The target was a JAB domain-containing protein from Blautia, or possibly one domain of it.

Target sequence: MIARKYETRLDENGLVAFEKVWSKRMNSYNSNHQFRNPDEVYKLCKTLKLDTYAEEHVFLLIFDFKMHFKSFIEIGIGTNYACVFDRRGIAQKVLMLNAGVFIIVHNHPSGDPTPSESDIDAARKIDEIGQLIDIHMKDFMMIGSETYYSVKENEDI

Starting nanobody (VHH), numbered sequentially along the chain: EVQLQASGGGFVQPGGSLRLSCAASGYLFGWYAMGWFRQAPGKEREFVSAIGISGGGKTYYADSVKGRFTISRDNSKNTVYLQMNSLRAEDTATYYCAPGEKASLFGNISLIKYWGQGTQVTVSS

Backbone model:
């Protein structure tokens, strides 16, 4: 399986460009691996070391309709969701990265994945945008050092 | 989509036990809540039990089966189970499994789009 990380920049005409930061062969996964549940997504996040950041980060993981992993992009740093909740920015990224579905992943440096009220509120707002553009949020996940919290598992949305 | 096949029904005496299985196909099984329903002859199909997605899933039971039935799931086998203990004559029905988005919404049976073949449970002396 090939994992791809992107970032956004402005080009010479002031248009948004999606630039590949890197691509890596993930030898622990078959090229056609299908992610079947939140626990498998959590294991992917650990393999990508998304759980080990010293700060709180928010990631957008891109899958096709058959749950093959395509790519990911960082969409925020910190628990102040004001900049993460640029609804245009999320919609732009899922559309331009050609998502079938997407998953939001948020690390807690404390190791405790228990969501805040702000985390749950964010999950609801992003789920609404996914529904509006017909690119559905499959899950919103907080990841800790030993376990995860899935908003969908807990039926918070 | 998830394709579902219920099995494990049979004939049992009152007070007996049965374990129903619902085998699913497809990669999406762990992304669905799962429910059990039953329909007795001449009656409406009714909710029995539900379990939320994956291993962290919440469980729900109809009052008539609470304490006697236990729902569980094994995502490695793409299978949901219903352990039925202390069976009574009124538990006689065809039992169906179905997928959904939330286990807490399975009380609204009109939201269920897909019904597999059921398995017959008959409780009689």
């Amino acid at each position: 399986m090939i994992a791809r990380k992107y970032e956004t920049r402005l080009d010479e005409n002031g248009l948004v460009a999606f630039e590949k930061v890197w691509s890596k062969r993930m030898n622990s996964y078959n090229s056609n691996h299908q992610f079947r549940n939140p626990d498998e997504v959590y294991k992917l996040c650990k393999t990508l070391k998304l759980d080990t950041y010293a700060e709180e980060h928010v990631f957008l993981l891109i899958f096709d309709f058959k749950m093959h992993f395509k790519s990911f992009i960082e969409i925020g740093i910190g628990t102040n969701y004001a900049c993460v909740f640029d609804r245009r920015g999320i919609a732009q990224k899922v559309l331009m990265l050609n998502a079938g579905v997407f998953i939001i992943v948020h690390n807690h440096p404390s190791g405790d994945p228990t969501p805040s009220e702000s985390d749950i509120d964010a999950a609801r707002k992003i789920d609404e945008i996914g529904q509006l553009i017909d690119i559905h949020m499959k899950d919103f996940m907080m990841i800790g050092s030993e376990t995860y919290y899935s908003v969908k598992e807990n039926e918070d949305i | 989509e998830v394709q579902l096949q219920a099995s494990g029904g049979g004939f049992v005496q009152p007070g007996g036990s049965l374990r129903l299985s619902c085998a699913a196909s497809g990669y999406l099984f762990g992304w669905y809540a799962m429910g059990w329903f039953r329909q007795a002859p001449g009656k409406e199909r009714e909710f029995v039990s539900a379990i939320g997605i994956s291993g962290g899933g919440k469980t729900y039971y109809a009052d008539s089966v609470k304490g006697r039935f236990t729902i569980s799931r094994d995502n490695s086998k793409n299978t949901v189970y219903l352990q039925m203990n202390s069976l009574r004559a009124e538990d006689t029905a065809t039992y169906y499994c179905a997928p959904g988005e939330k286990a807490s919404l399975f009380g609204n049976i009109s939201l269920i789009k897909y019904w597999g073949q059921g398995t017959q449970v008959t409780v009689s002396s």

All structures and outcomes here were computational predictions, and none came from a laboratory measurement.

## Mutant 1: S54Y

S54Y, in the binder's CDR2, was predicted to improve binding. Serine had touched and hydrogen-bonded to target E153. Tyrosine gave up that bond but kept the contact, and also reached target N37, P38 and D39, at the start of a helix. Aromatic rings sit well against proline, and the broader contact probably outweighed the loss of both the serine bond and a backbone hydrogen bond between binder G30 and target R36. This mutant became the running best.

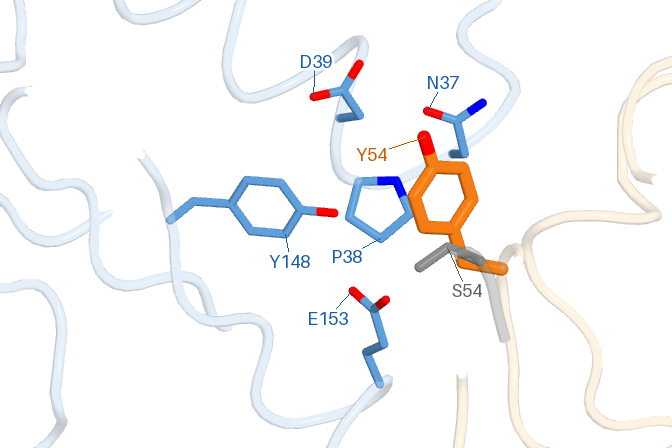
S54Y, with the old side chain in gray, the new one in orange and target residues N37, P38, D39, Y148 and E153 in blue. These views use one predicted model apiece and draw its polar contacts as dashes; the text counts only contacts that most of the models share.

## Mutant 2: Y54G

Replacing the new tyrosine with glycine was predicted to impair binding. With no side chain, binder position 54 lost target N37, P38 and D39 and only grazed E153. This supported the inference that the ring itself was useful, and Y54 stayed.

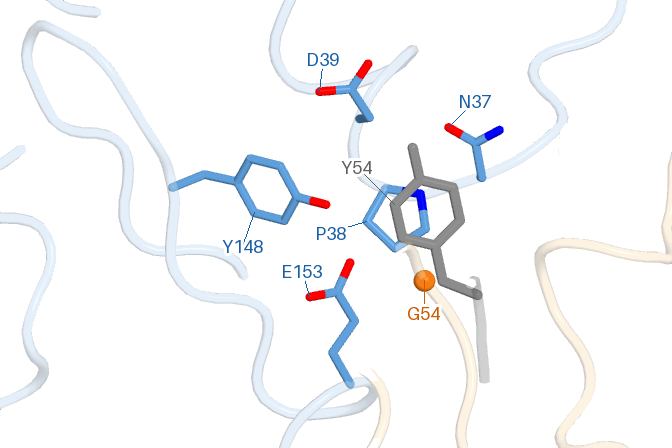
Y54G beside target N37, P38, D39, Y148 and E153.

## Mutant 3: Y27V + G30Q

The CDR1 pair Y27V + G30Q was predicted to impair binding severely. Binder Y27 had rested against target Q34, K66 and M67 and hydrogen-bonded to the backbone of F65, whereas valine made no lasting contact. Binder G30 had only brushed target R36, and glutamine now hydrogen-bonded to N37.

Binder L28 picked up target M67 and binder Y60 reached target E155, but K102 and A103 in the binder's CDR3 lost contacts with target E155 and I157. Neither change could be blamed alone, and both were discarded.

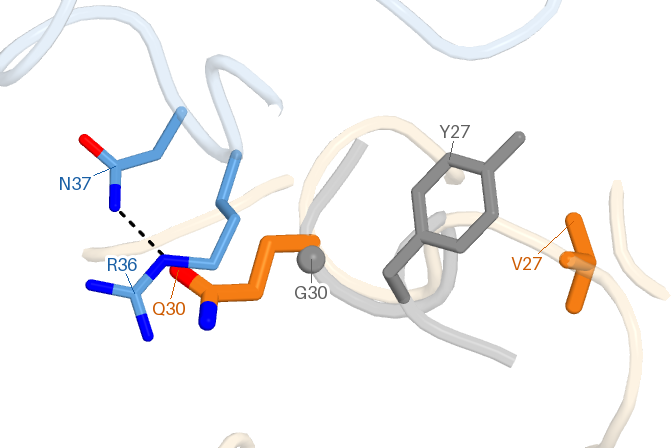
Y27V + G30Q near target R36 and N37, with the old binder laid onto the new pose.

## Mutant 4: Y27M + I53M

Predicted binding improved with Y27M + I53M. In CDR2, isoleucine had lain against target K152 and E153; the longer, more flexible methionine kept both and added P38. In CDR1, M27 lost the tyrosine's contacts, while neighbouring binder L28 settled against target Q34 and M67. Binder Y60 gained a hydrogen bond to target E155.

The same CDR3 contacts disappeared as in mutant 3, so losing them and the tyrosine could not by itself explain that earlier result. The reach of M53 was a plausible source of the gain, though it was not tested separately. Both changes entered the running best.

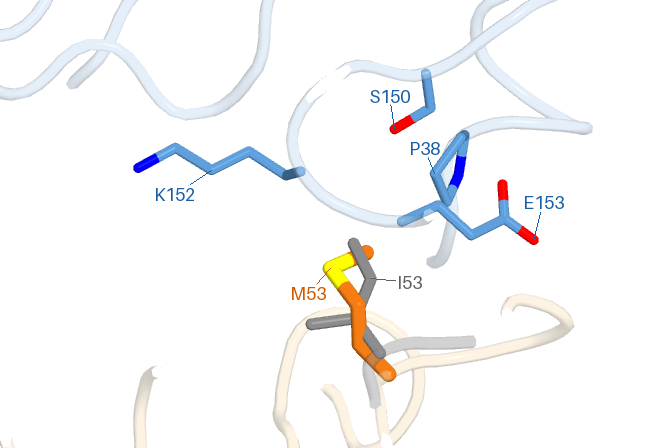
I53M among target P38, S150, K152 and E153.

## Mutant 5: W31L + Y54W + K58S

Together, W31L + Y54W + K58S were predicted to impair binding greatly. Binder W31, in CDR1, had occupied a pocket lined by target R36, N37, P38, V41, M67, I103, K138 and D139, and hydrogen-bonded to the backbone of F35 and R36. In CDR2, Y54 had covered the patch around target P38, and K58 had contacted target N154 and E155.

The mutant could not be placed reliably on the target, so its new contacts were unknown. Shrinking the pocket residue was a likely cause, but the other changes might have contributed. None was kept.

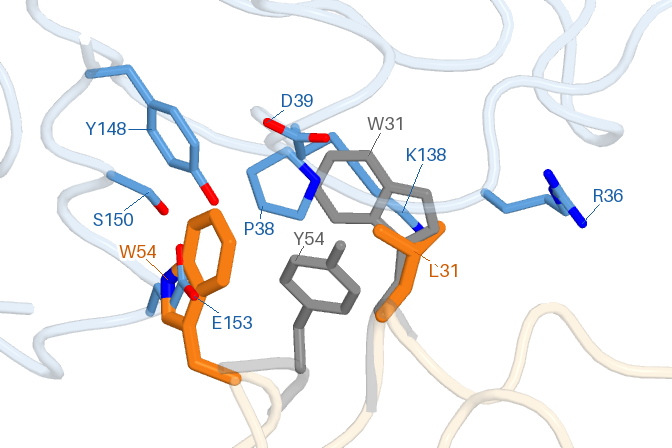
Y54W and W31L laid onto the earlier design's pose, near target R36, P38, D39, K138, Y148 and E153.

## Mutant 6: W31L + G56N

A large impairment of binding was predicted for W31L + G56N. Leucine touched target R36 and M67 and made a backbone hydrogen bond to K138, but no longer reached V41 or I103. It lacked both tryptophan's broad surface and its ring NH. In CDR2, asparagine lost the backbone hydrogen bond that G56 had made with target E153.

The binder shifted, drawing its M53 away from target P38 and E153 and bringing its E101 near the like-charged target D127. A poorly filled pocket would fit both mutants containing W31L, although neither isolated it. The running best stood.

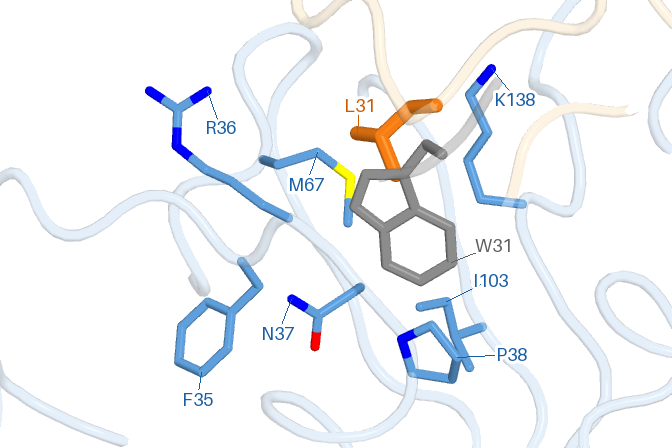
W31L among target F35, R36, N37, P38, M67, I103 and K138.

## Mutant 7: G56D

On its own, G56D was predicted to impair binding. Aspartate lost the glycine's backbone hydrogen bond to target E153. The disturbance spread along CDR2, where binder Y54 and G55 lost their hold on target E153 and binder K58 left target E155. An added negative charge was probably unwelcome beside these acidic residues, and glycine was retained.

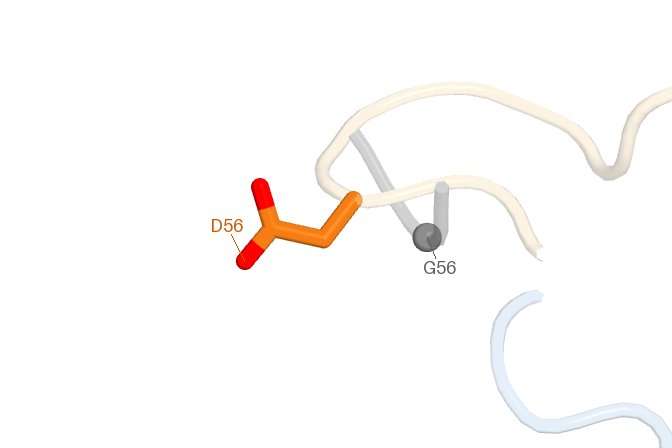
G56D, with the old binder laid onto the new pose and no target residue close enough to be drawn.

## Mutant 8: G55T + S110G

G55T + S110G sharply impaired predicted binding. In CDR2, binder G55 had made a backbone hydrogen bond to target E153. Threonine made no lasting contact, and the neighbouring G56 lost its bond to the same target residue. Binder position 110, in CDR3, had no stable contact before or after. Glycine can adopt backbone angles that are difficult for a branched residue such as threonine, so the CDR2 turn may have been distorted. The pair was dropped.

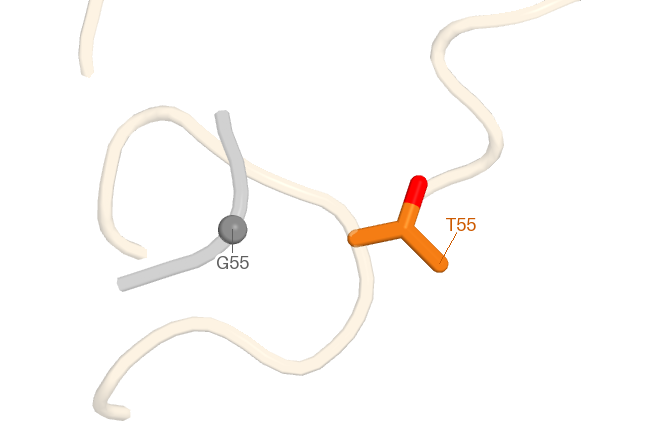
G55T, with the old binder laid onto the new pose and no target residue near enough to show.

## Mutant 9: S110G

S110G alone left predicted binding essentially unchanged. Neither serine nor glycine engaged the target from this CDR3 position. That pointed to G55T as the main cause of the loss in mutant 8, unless the two changes had acted jointly. The running best kept S110.

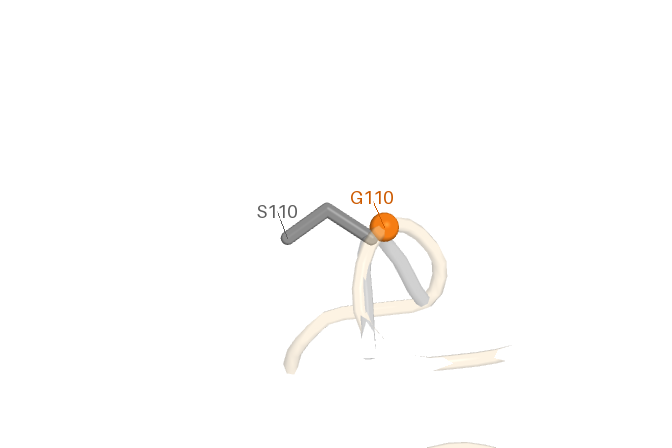
S110G, with no target residue within drawing distance.

## Mutant 10: G56L

With G56L, binding was predicted to stay about the same. Leucine preserved the backbone hydrogen bond to target E153 and laid its side chain against E153 and N154, while binder K58 lost contact with target E155. Position 56 evidently had room for a side chain, which suggested that aspartate had suffered from its charge or polarity more than its size. The change was not carried forward.

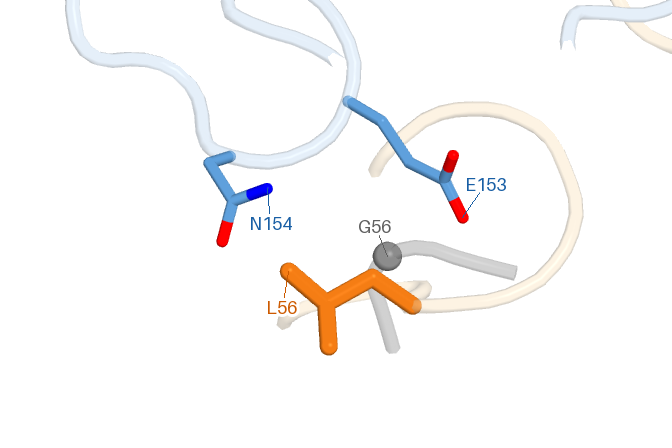
G56L next to target E153 and N154.

## Mutant 11: G52N + Y54F + K102R

The combination G52N + Y54F + K102R was predicted to improve binding. In CDR2, G52 had scarcely reached target E155, whereas asparagine hydrogen-bonded to the backbone of K152, E153 and E155. Its amide, both a donor and an acceptor, suited the exposed main chain at the end of this short helix.

Phenylalanine kept the tyrosine's contacts with target N37, P38, D39 and E153, so the hydroxyl seemed dispensable. In CDR3, arginine exchanged the lysine's hydrogen bond to the backbone of target E155 for one to that of D156, and leaned on I157. Binder G57 also took over from G56 in bonding to target E153, and binder M53 reached target D139. No change could be credited individually, and all three joined the running best.

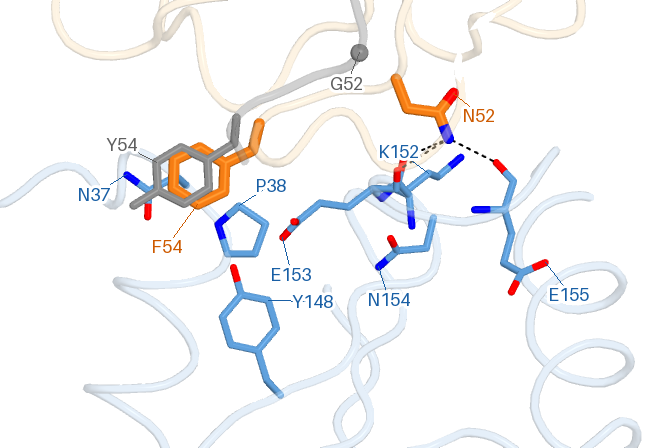
Y54F and G52N with target N37, P38, Y148, K152, E153, N154 and E155.

## Mutant 12: L28V

Shortening a CDR1 side chain with L28V was predicted to impair binding. Leucine had touched target M67, and valine touched Q34 and R36 as well, so the local contacts did not explain the result. Farther away, binder M53 lost target P38, binder S104 lost target D156, and binder E101 approached the like-charged target D127. These shifts may have outweighed new contacts from binder K58 and R102 to target D156. L28 was retained.

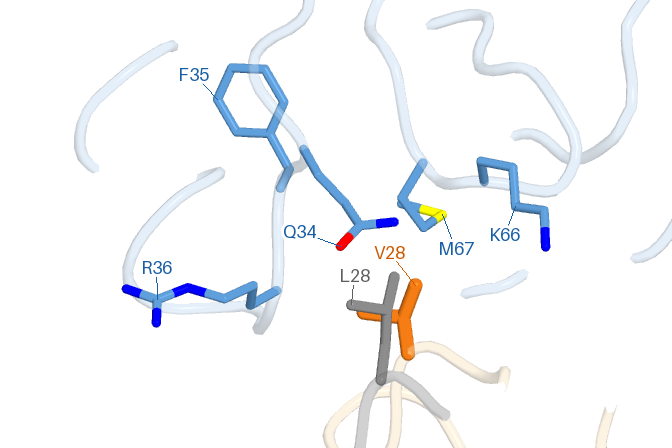
L28V near target Q34, F35, R36, K66 and M67.

## Mutant 13: M53R

Predicted binding was impaired by M53R, in CDR2. Methionine had spanned target P38, D139, K152 and E153. Arginine kept the last two and hydrogen-bonded to the backbone of K138, but lost P38 and D139 and placed its positive charge near K152. Next door, binder N52 lost its bonds to the backbone of target K152 and E155. An uncharged side chain appeared to suit this site better, and M53 stayed.

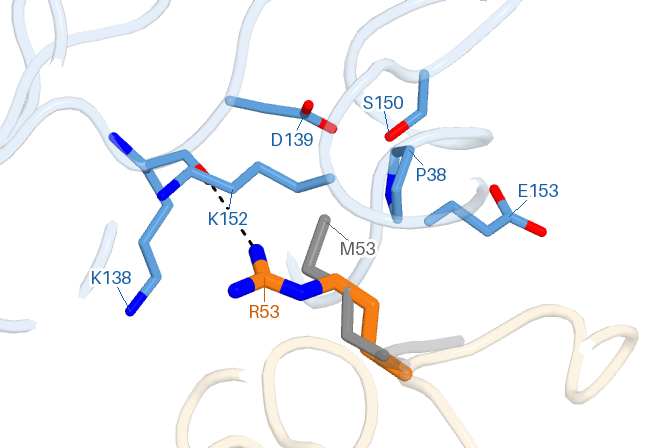
M53R among target P38, K138, D139, S150, K152 and E153.

## Mutant 14: W31Y

W31Y was predicted to impair binding. Tyrosine still contacted target R36, N37, P38, M67 and K138, but missed the hydrophobic V41 and I103. A hydrogen bond to the backbone of target N37 replaced those to F35 and R36, and binder N52 lost its bonds to target K152 and E155. Like leucine, tyrosine seemed unable to fill the pocket fully, and this time the change had been tested alone. Tryptophan was kept.

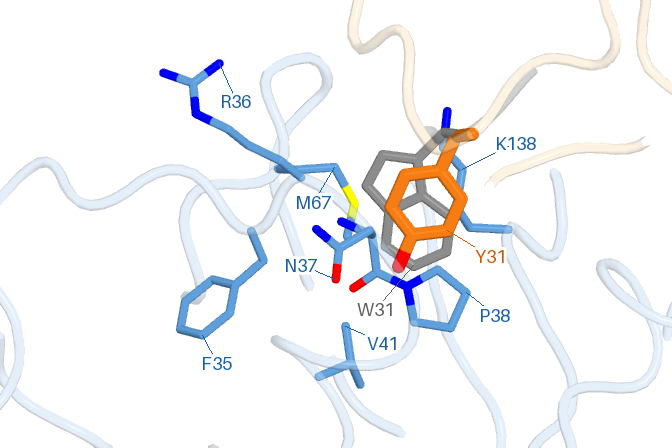
W31Y among target F35, R36, N37, P38, V41, M67 and K138.

## Mutant 15: G30E + K58H + E101Q

For G30E + K58H + E101Q, the prediction was severely impaired binding. In CDR1, glutamate hydrogen-bonded to target N37, where glycine had only skimmed R36. In CDR2, K58 had lain along target N154 and E155 and formed a salt bridge with D156; histidine, shorter and mostly neutral, lost that bridge and hardly met the target. In CDR3, glutamine lost the hydrogen bond from E101 to target H136.

Binder N52, M53 and G57 also lost contacts. The combined changes made the binder more negative against an acidic stretch of target, which may have mattered, but their effects could not be separated. None was adopted.

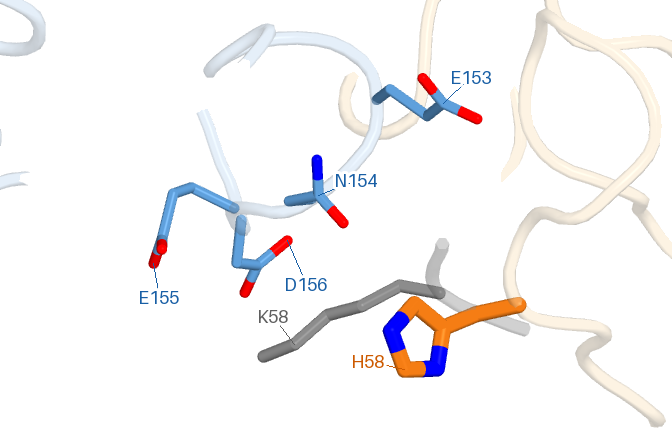
K58H near target E153, N154, E155 and D156.

## Mutant 16: L28F + G57L + S104T

L28F + G57L + S104T was predicted to impair binding. In CDR1, phenylalanine extended the leucine's contact with target M67 to Q34, R36 and K66. In CDR2, however, L57 lost the glycine's backbone hydrogen bond to target E153, and in CDR3, T104 lost the serine's bond to the backbone of target D156. Binder N52 again lost its bonds to target K152 and E155. The added CDR1 contact apparently did not compensate, though no single change could be blamed. The running best was unchanged.

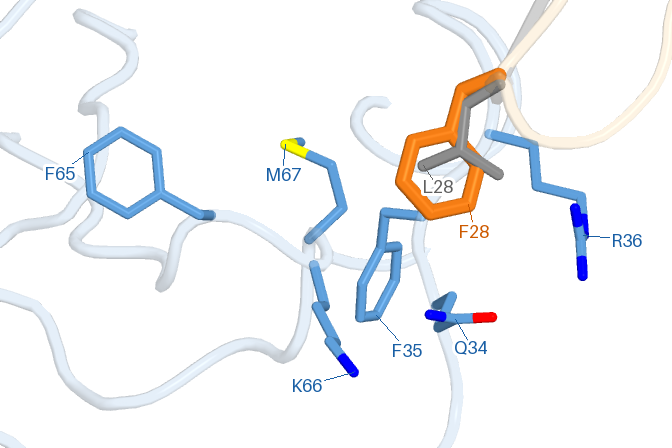
L28F with target Q34, F35, R36, F65, K66 and M67.

## The final design

The overall best was mutant 11, which differed from the start by Y27M + G52N + I53M + S54F + K102R. Its interface was modelled with confidence, and it was predicted to bind far better than the starting nanobody.

Final sequence: EVQLQASGGGFVQPGGSLRLSCAASGMLFGWYAMGWFRQAPGKEREFVSAINMFGGGKTYYADSVKGRFTISRDNSKNTVYLQMNSLRAEDTATYYCAPGERASLFGNISLIKYWGQGTQVTVSS

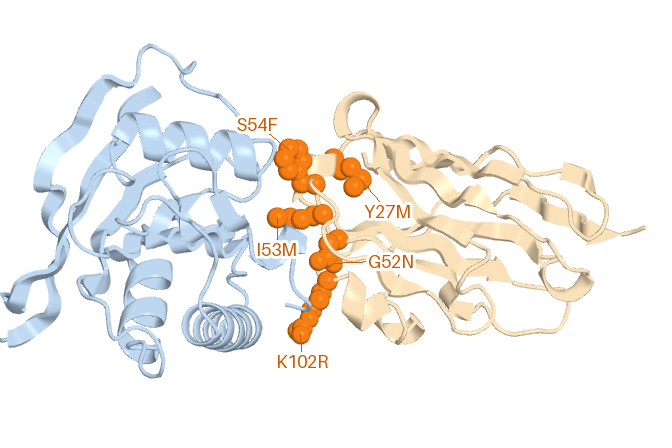
The whole final complex, with the target in pale blue, the binder in pale orange and the side chains that differ from the start as orange spheres.

## What the target wanted from a binder

The predictions favored tryptophan at binder position 31, reaching target V41 and I103 and hydrogen-bonding to the backbone of F35 and R36. Beside it, they favored uncharged residues against target P38 and E153: a flexible methionine at binder position 53 and a phenylalanine or tyrosine ring at 54.

Along target K152 to I157, they favored polar contacts, many to the backbone. These came from binder N52, G55, G57, Y60, R102 and S104, with binder K58 pairing with target D156. Nearby, binder E101 bonded to target H136. Most of these residues were never varied alone, so their individual worth was less certain. At the edge, leucine was preferred to valine at binder position 28, and the tyrosine at 27 could be spared.

The predictions disfavored a smaller residue at binder position 31, arginine at 53, glycine at 54, aspartate at 56 and probably threonine at 55. Both mutants with a side chain at 30 fared poorly, though each carried other changes. Extra contacts at one position were no guarantee of a predicted gain, especially when CDR2 lost its hydrogen bonds around target E153.